Target, the integron cassette protein Hfx-Cass5 domain-containing protein from an unclassified Flavobacterium (possibly a single domain of it): MTDAIAEIGIDDMGRLFVRPAQQTFPHIYRTASEVHWDAARGYLYAPAALKGWTRQQWYSHIIDVVRLEAYCMLEVTAATRFINLEEGFGS

Starting nanobody (VHH): QVQLVESGGGLVQAGGSLRLSCVVSGSVTRVISLGWYRQAPGKQRELVAAIVGSFLEIYVDSVKGRFTISKDNAKKTVYLQMNSLKPEDTADYFCNLRRKTSGTTNVWGQGTQVTVSS

Predicted structure:
């Protein structure tokens, strides 16, 4: 199945998170994957400690774990919001 | 005022390549994302690729492995390298910049047409 991504960002605990538009994944966590579900906030997240990975690698890992383990393709759309990610451009 | 000017579109045979450029002018602060969207006739504008923050490159599944987004901060330019082009990639391609103001502000270019012949 396919669901849109409502938000991607960094939460107030410094964790990369991905909020699905409609689906929930309360049983997604496996120790080896370190992809978690925050039921109170309604999103998937990676650990704050990056453990030698880049945040790009963690983002791709979240998407892959949900695709492979939950059979759900999470897709960025024009409506996807990006949270706490602003920076300067051009110098 | 922030302005975006796209270039590099054109007609190309299937399997060919094109490189799109988007030059950003004006004062640019608090950028959330830089991206490419496309719109085919009769369809809604869709994300193709985006650079988000300092660390994420995001692609729609249909272009993964074929398209590459990049930027040159010194030139204030965003690129889309399009390889292994298919007729389904035919669309107007629009550069987009999202920036944080009191909310989120989108800036759009005027678009550049890409036509892929079979």
């Amino acid at each position: 199945m396919t669901d849109a991504i409502a938000e991607i960002g960094i939460d107030d605990m410094g964790r990369l998170f991905v909020r699905p538009a409609q689906q929930t994944f309360p049983h997604i966590y496996r120790t080896a994957s370190e992809v978690h579900w925050d039921a109170a906030r309604g999103y998937l997240y990676a650990p704050a400690a990056l453990k030698g990975w880049t945040r790009q690698q963690w983002y791709s890992h979240i998407i892959d774990v949900v695709r492979l383990e939950a059979y759900c393709m999470l897709e960025v759309t024009a409506a996807t919001r990006f949270i706490n990610l602003e920076e300067g451009f051009g110098s | 005022q922030v302005q975006l000017v796209e270039s590099g579109g054109g007609l190309v045979q299937a399997g060919g390549s094109l490189r799109l450029s988007c030059v950003v002018s004006g004062s640019v602060t608090r950028v959330i994302s830089l991206g490419w969207y496309r719109q085919a006739p009769g369809k809604q504008r869709e994300l193709v690729a985006a650079i988000v923050g300092s660390f994420l490159e995001i692609y729609v599944d249909s272009v993964k492995g074929r398209f590459t987004i990049s930027k040159d901060n010194a030139k204030k330019t965003v690129y889309l390298q399009m390889n292994s082009l298919k007729p389904e990639d035919t669309a107007d391609y629009f550069c987009n910049l999202r920036r944080k103001t009191s909310g989120t502000t989108n800036v759009w270019g005027q678009g550049t047409q890409v036509t892929v012949s079979s």

The site combines target helix residues Arg55, Gln56 and Tyr59, strand residue Phe82, and loops around Val76 and from Leu85 to Ser91. Initially, the binder's CDR1 and nearby framework surround target Phe89, CDR2 meets the helix and target Leu85, and all three CDRs reach target Phe82. Numbering is sequential along each chain and follows no antibody scheme. All structures and outcomes are computational estimates, and none has been measured.

## Step 1

S33Y with L34I is predicted to be tolerated, ranking about level with the start, which remains the current lead. The new side chains still meet target Phe82 and Phe89, respectively. Binder Arg30 loses its salt bridge to target Glu86 while binder Ser54 gains a backbone hydrogen bond there, so gains and losses may cancel.

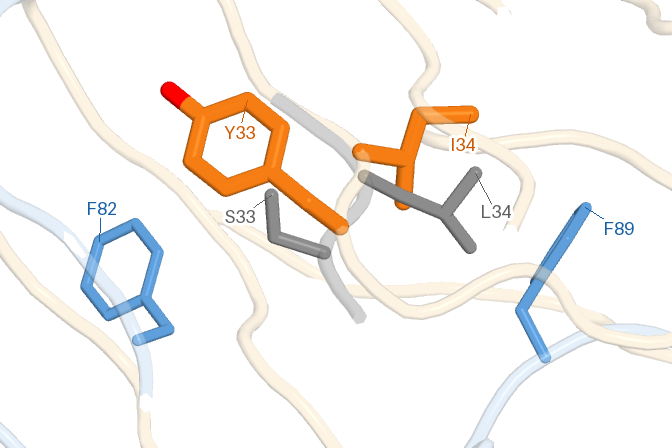
S33Y and L34I beside target Phe82 and Phe89, with old side chains gray, new ones orange and target residues blue. These views use one predicted model apiece and draw its polar contacts as dashes; the text counts only contacts that most of the models share.

## Step 2

V28T ranks better and becomes the current lead. In CDR1, valine simply rests against target Phe89. Threonine, similar in size but bearing a hydroxyl, keeps that contact and hydrogen-bonds to the Phe89 backbone through both its side chain and main chain, which probably explains the gain.

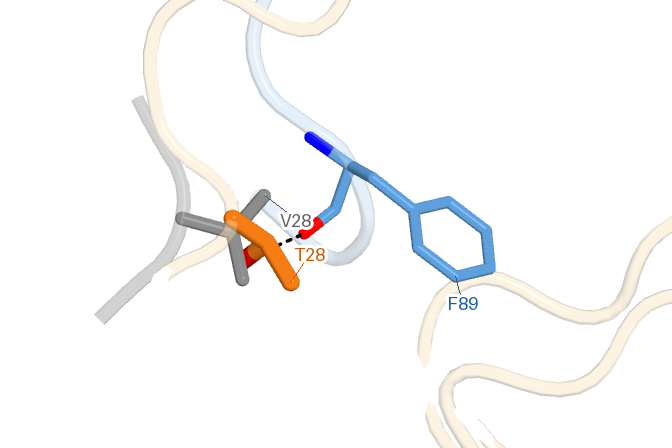
V28T beside target Phe89.

## Step 3

T28W, F55S and R98Y together rank far worse. Tryptophan gives up the hydrogen bonds to target Phe89, serine loses the ring's packing against target Arg55 and Leu85, and tyrosine lacks arginine's bonds to the backbone of target Ala78 and Thr80. The binder also shifts, and no single substitution can be blamed.

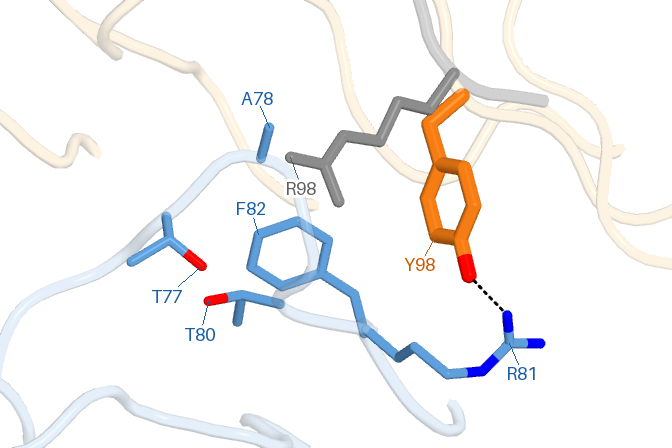
R98Y with target Thr77, Ala78, Thr80, Arg81 and Phe82.

## Step 4

Combining T28V, S33A and K100R is predicted to be damaging. Valine forfeits the hydrogen bonds gained in step 2, a likely part of the cost. Alanine still meets target Phe82, whereas arginine leaves lysine's contact with target Glu86 and only grazes Phe82.

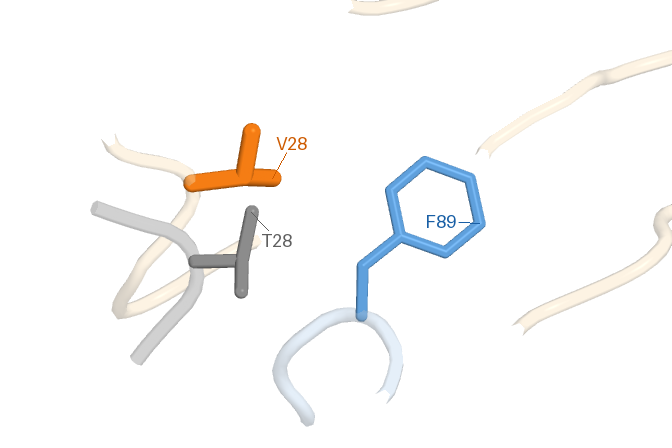
T28V beside target Phe89.

## Step 5

T28I with I58G ranks far worse. The variant cannot be placed reliably on the target, so its contacts are unknown. The substitutions remove the hydroxyl that bonds to target Phe89 and the side chain that covers target Tyr59 and Val76.

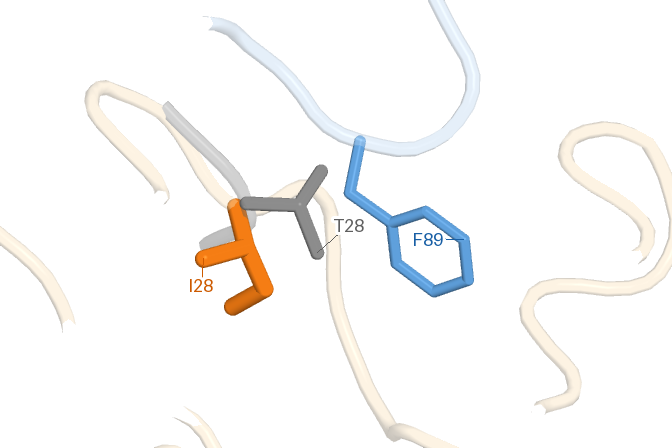
T28I near target Phe89, with the variant superimposed on the earlier design's pose.

## Step 6

F55G alone ranks worse. The CDR2 phenylalanine lies against target Arg55 and Leu85, while glycine only skims target Gln56. Binder Arg98 also loses contact with target Phe82. In this background, the lost packing apparently goes without adequate replacement.

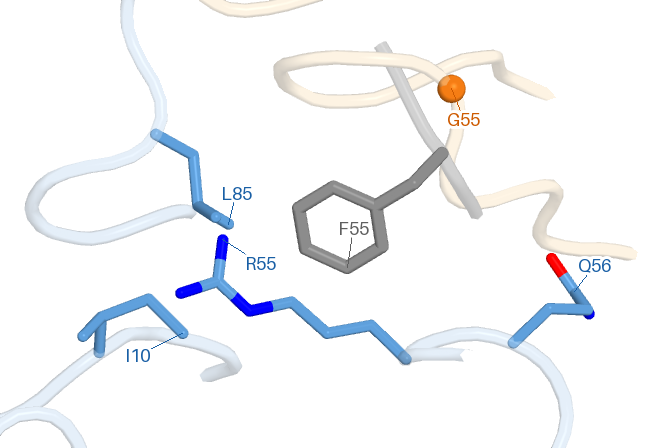
F55G with target Ile10, Arg55, Gln56 and Leu85.

## Step 7

V52I, I58M and K100R are jointly predicted to be strongly damaging. Isoleucine still meets target Phe82 and Leu85, methionine additionally reaches target Ile8, and arginine forms a salt bridge to target Glu86 as binder Arg30 loses its own. These contacts do not explain so large a drop.

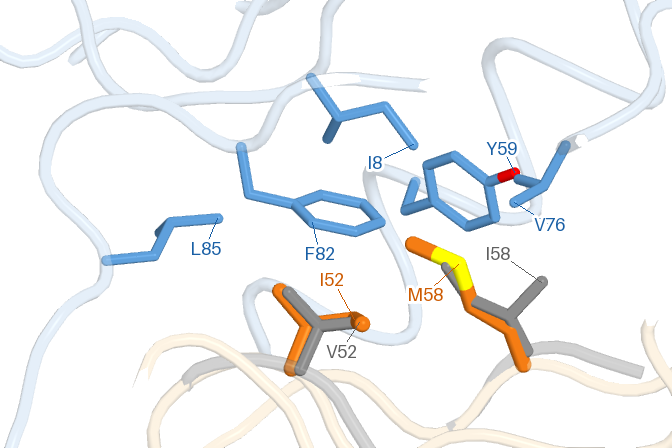
I58M and V52I with target Ile8, Tyr59, Val76, Phe82 and Leu85.

## Step 8

V31N with V52F ranks worse. Asparagine loses valine's backbone hydrogen bond to target Glu87 and its contact with target Phe89, from which binder Thr28 also loosens. Phenylalanine retains contact with target Phe82 and Leu85. Either polarity at binder position 31 or bulk at 52 could be responsible.

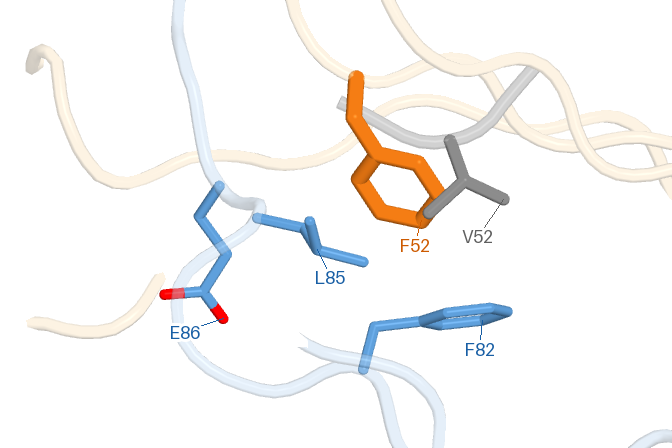
V52F with target Phe82, Leu85 and Glu86.

## Step 9

Pairing R30N with L56F ranks far worse. Asparagine cannot keep the salt bridge to target Glu86. Phenylalanine extends leucine's contacts with target Gln56 and Tyr59 to Ile8, Leu16, Arg55 and Leu85, showing that a wider footprint need not accompany a better prediction.

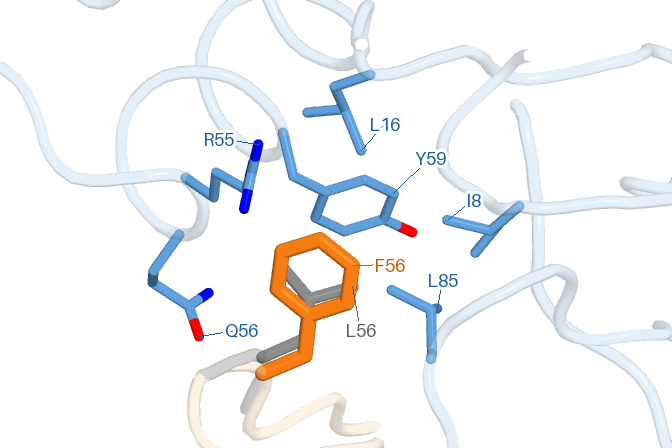
L56F with target Ile8, Leu16, Arg55, Gln56, Tyr59 and Leu85.

## Step 10

T28I alone is predicted to be damaging. Isoleucine touches target Phe89 without threonine's hydrogen bonds, and binder Arg30 loses its salt bridge. The drop is smaller than in step 5, suggesting that I58G added to the harm there.

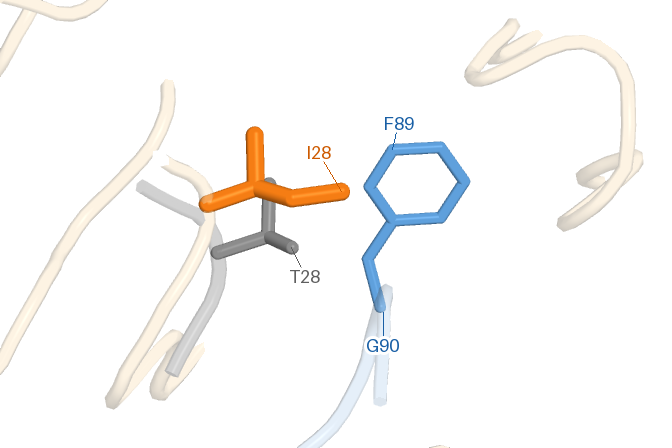
T28I beside target Phe89 and Gly90.

## Step 11

T28W with V31N ranks far worse. Tryptophan finds no stable partner, asparagine only brushes the target loop, and the binder moves. Both positions lose their backbone hydrogen bonds and their hold on target Phe89, which plausibly unseats CDR1.

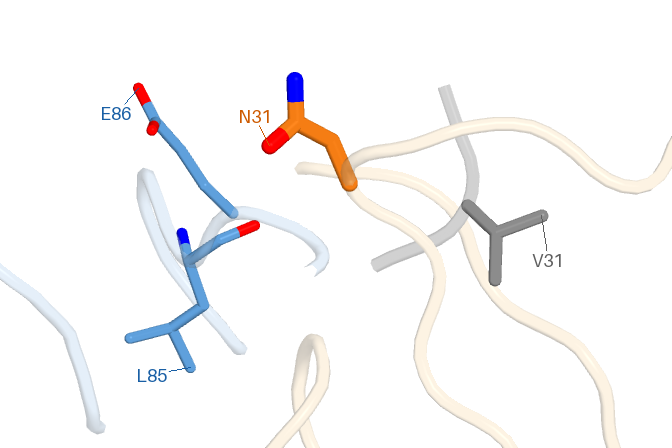
V31N near target Leu85 and Glu86, with the old binder superimposed on the new pose.

## Step 12

T28Y, L56N and I58Y together are predicted to be severely damaging. No dependable binding arrangement emerges. Possible causes include losing threonine's bonds to target Phe89 and replacing the aliphatic side chains that lie against target Tyr59.

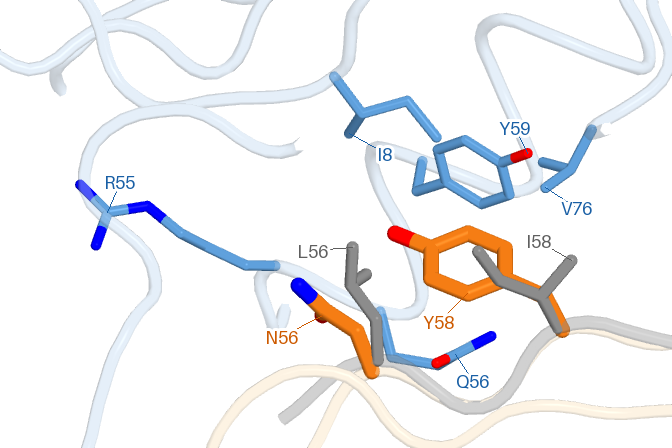
L56N and I58Y near target Ile8, Arg55, Gln56, Tyr59 and Val76, with the variant superimposed on the earlier design's pose.

## Step 13

T29L ranks worse. Threonine only grazes target Glu87 and Gly88, and leucine makes no lasting contact. Binder Val31 and Lys76 both let go of target Phe89, so the effect may be indirect, acting through the shape of CDR1.

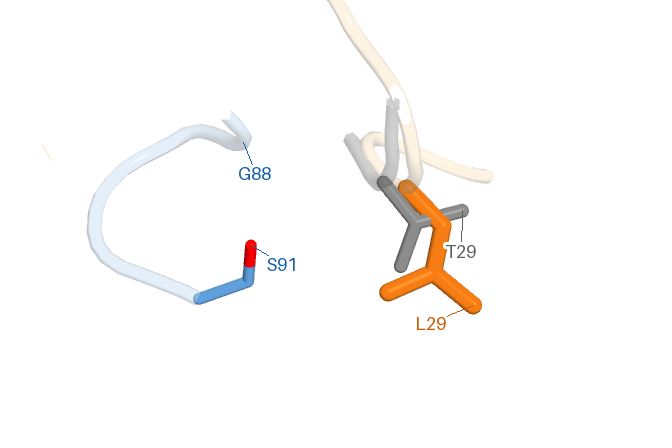
T29L with target Gly88 and Ser91.

## Step 14

The combination of S33Y, S54V and F55N ranks far worse. Tyrosine stays against target Phe82, but valine loses serine's backbone hydrogen bond to target Glu87, and asparagine gives up the packing against target Arg55 and Leu85. Since S33Y was tolerated alongside L34I, the CDR2 substitutions are the likelier cause.

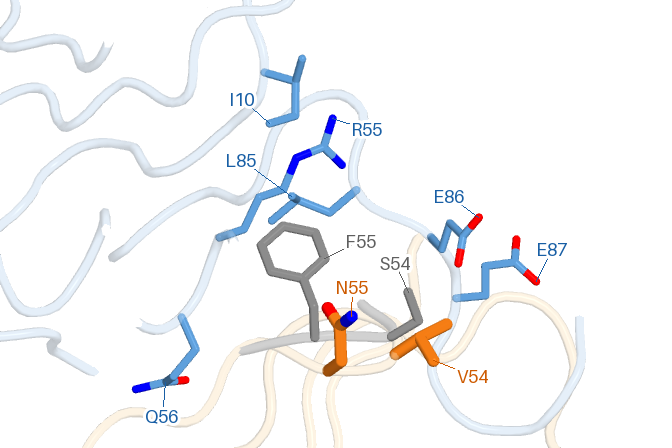
F55N and S54V with target Ile10, Arg55, Gln56, Leu85, Glu86 and Glu87.

## Step 15

T28V, V52A and N106D together rank far better, giving a new current lead. Valine now keeps the main-chain hydrogen bond to target Phe89 without needing a hydroxyl. Alanine retains contact with target Phe82 but not Leu85, and binder position 106 has no steady partner before or after.

Binder Ser27 gains a hydrogen bond to the backbone of target Gly90, and binder Leu47 reaches target Thr77 and Ala78, although binder Arg30 loses its salt bridge. The smaller alanine may let the binder settle differently, but its contribution is not isolated.

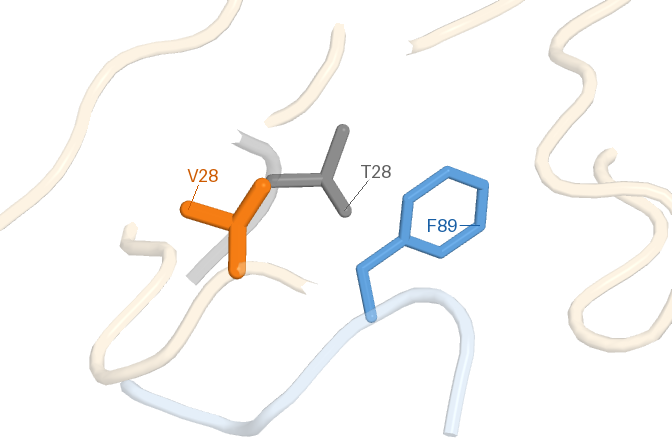
T28V beside target Phe89.

## Step 16

F55G with T104V is predicted to be advantageous, and both are carried into the current lead. Glycine surrenders contacts with target Leu16, Arg55 and Leu85, but neighbouring binder Ser54 now hydrogen-bonds to the backbone of target Leu85. Binder position 104 has no stable contact in either form.

F55G ranked worse in step 6. Glycine's flexibility may help only once binder position 52 is small, though an indirect effect of T104V is also possible.

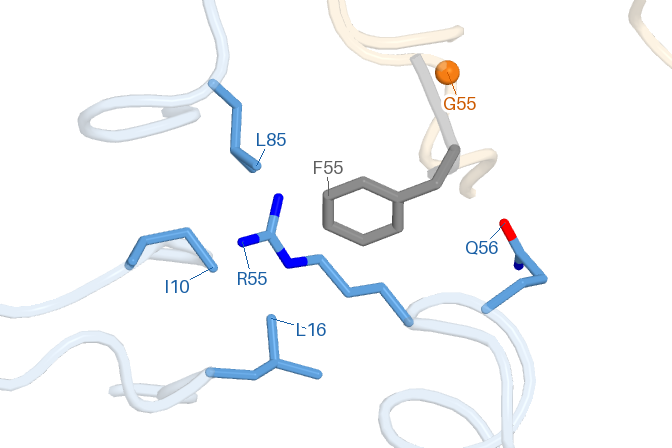
F55G with target Ile10, Leu16, Arg55, Gln56 and Leu85.

## Step 17

A52D with E57D ranks far worse. Binder Asp52 keeps contact with target Phe82 but loses Leu85, and binder Gly53 loses its backbone bond to that leucine. Binder Asp57 still hydrogen-bonds to target Gln56 but no longer packs against it. Placing a carboxylate on a hydrophobic patch is a plausible cost.

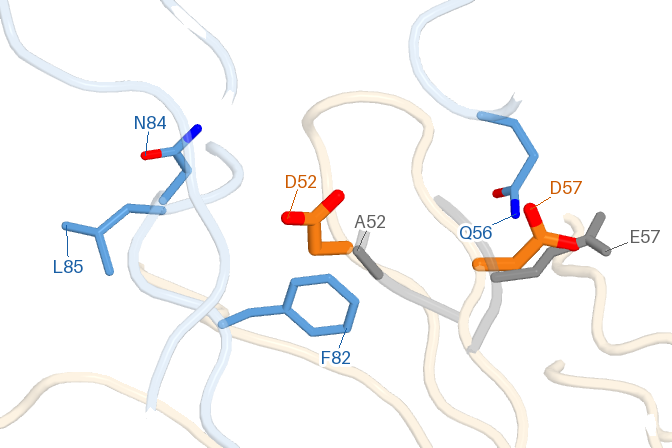
A52D and E57D with target Gln56, Phe82, Asn84 and Leu85.

## Step 18

L34F and Y59R together are predicted to be strongly damaging. Phenylalanine meets target Phe89 as leucine did, but binder Val31 loses its contact there, perhaps through crowding. Binder Tyr59 only skims target Val76; with arginine in its place, neither that position nor binder Leu47 holds Val76. Either substitution could contribute.

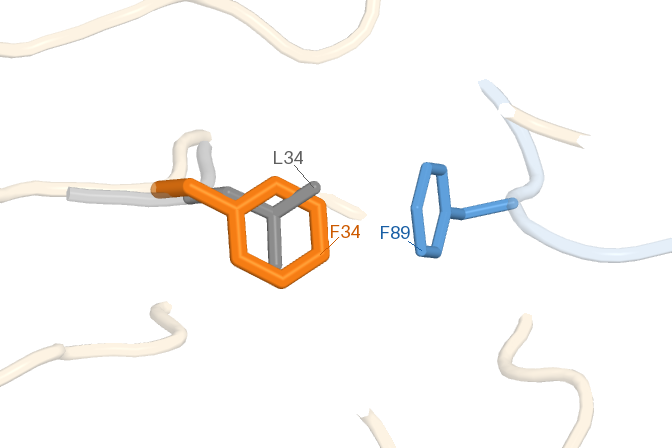
L34F beside target Phe89.

## Step 19

S27T with V31R ranks far worse. Arginine keeps valine's contacts and adds a salt bridge to target Glu87. However, threonine loses serine's bond to target Gly90, and hydrogen bonds from binder Val28 and Ser54 to the target backbone also disappear. These losses may outweigh the new charge pair.

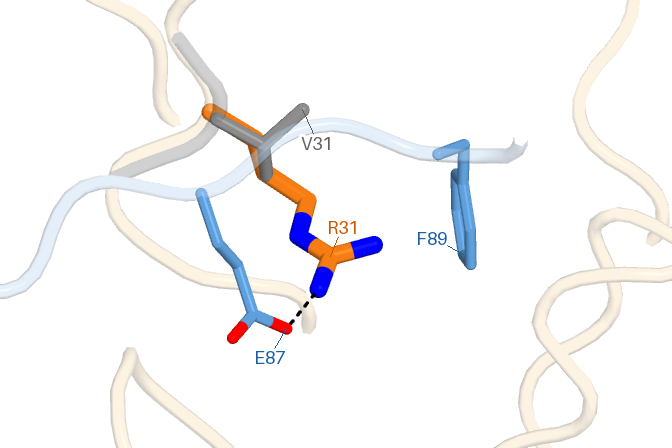
V31R beside target Glu87 and Phe89.

## The resulting design

The overall best design comes from step 16: QVQLVESGGGLVQAGGSLRLSCVVSGSVTRVISLGWYRQAPGKQRELVAAIAGSGLEIYVDSVKGRFTISKDNAKKTVYLQMNSLKPEDTADYFCNLRRKTSGVTDVWGQGTQVTVSS

It differs from the start by V52A, F55G, T104V and N106D, ranks far better, and has a confidently predicted interface.

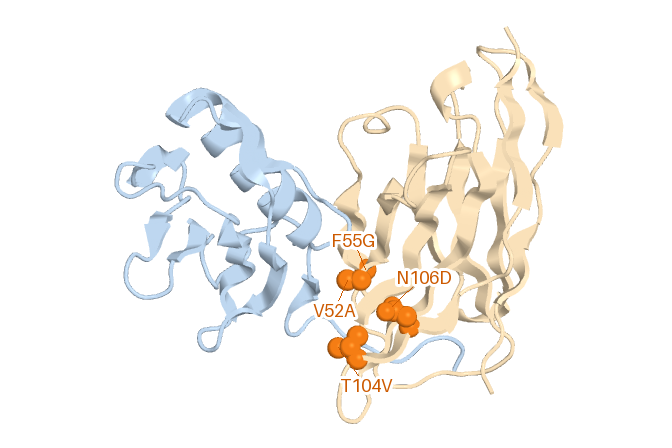
The final complex, with the target pale blue, the binder pale orange and side chains that differ from the start as orange spheres.

## What the predictions favor

The predictions favor a binder that follows the backbone of the target's Leu85 to Ser91 loop. Binder Val28, Val31, Gly53 and Ser54 pair with it main chain to main chain, while the small polar side chains of binder Ser27, Ser54 and Asn73 add hydrogen bonds. Binder position 28 suits threonine or valine, depending on the background, and every variant with a larger residue there ranks worse.

Around these bonds, modest nonpolar side chains are favored. Binder Val24, Val31 and Leu34 surround target Phe89, and binder Ala52 sits on target Phe82 and Leu85. Binder Leu56 and Ile58 cover target Tyr59, and binder Leu47 lies along target Val76 to Ala78. Glycine at binder position 55 is favored only in the later background. Salt bridges seem less decisive: binder Lys100 pairs with target Glu86, but the starting bridges from binder Arg30 and Lys71 are gone.

The predictions argue against bulk at binder positions 28 and 29, larger or charged residues at 52, polar replacements at 31, and removal of the side chain at 58, although much of this evidence comes from combined substitutions. Extra side-chain contacts are not expected to help when they cost hydrogen bonds to the target loop's backbone.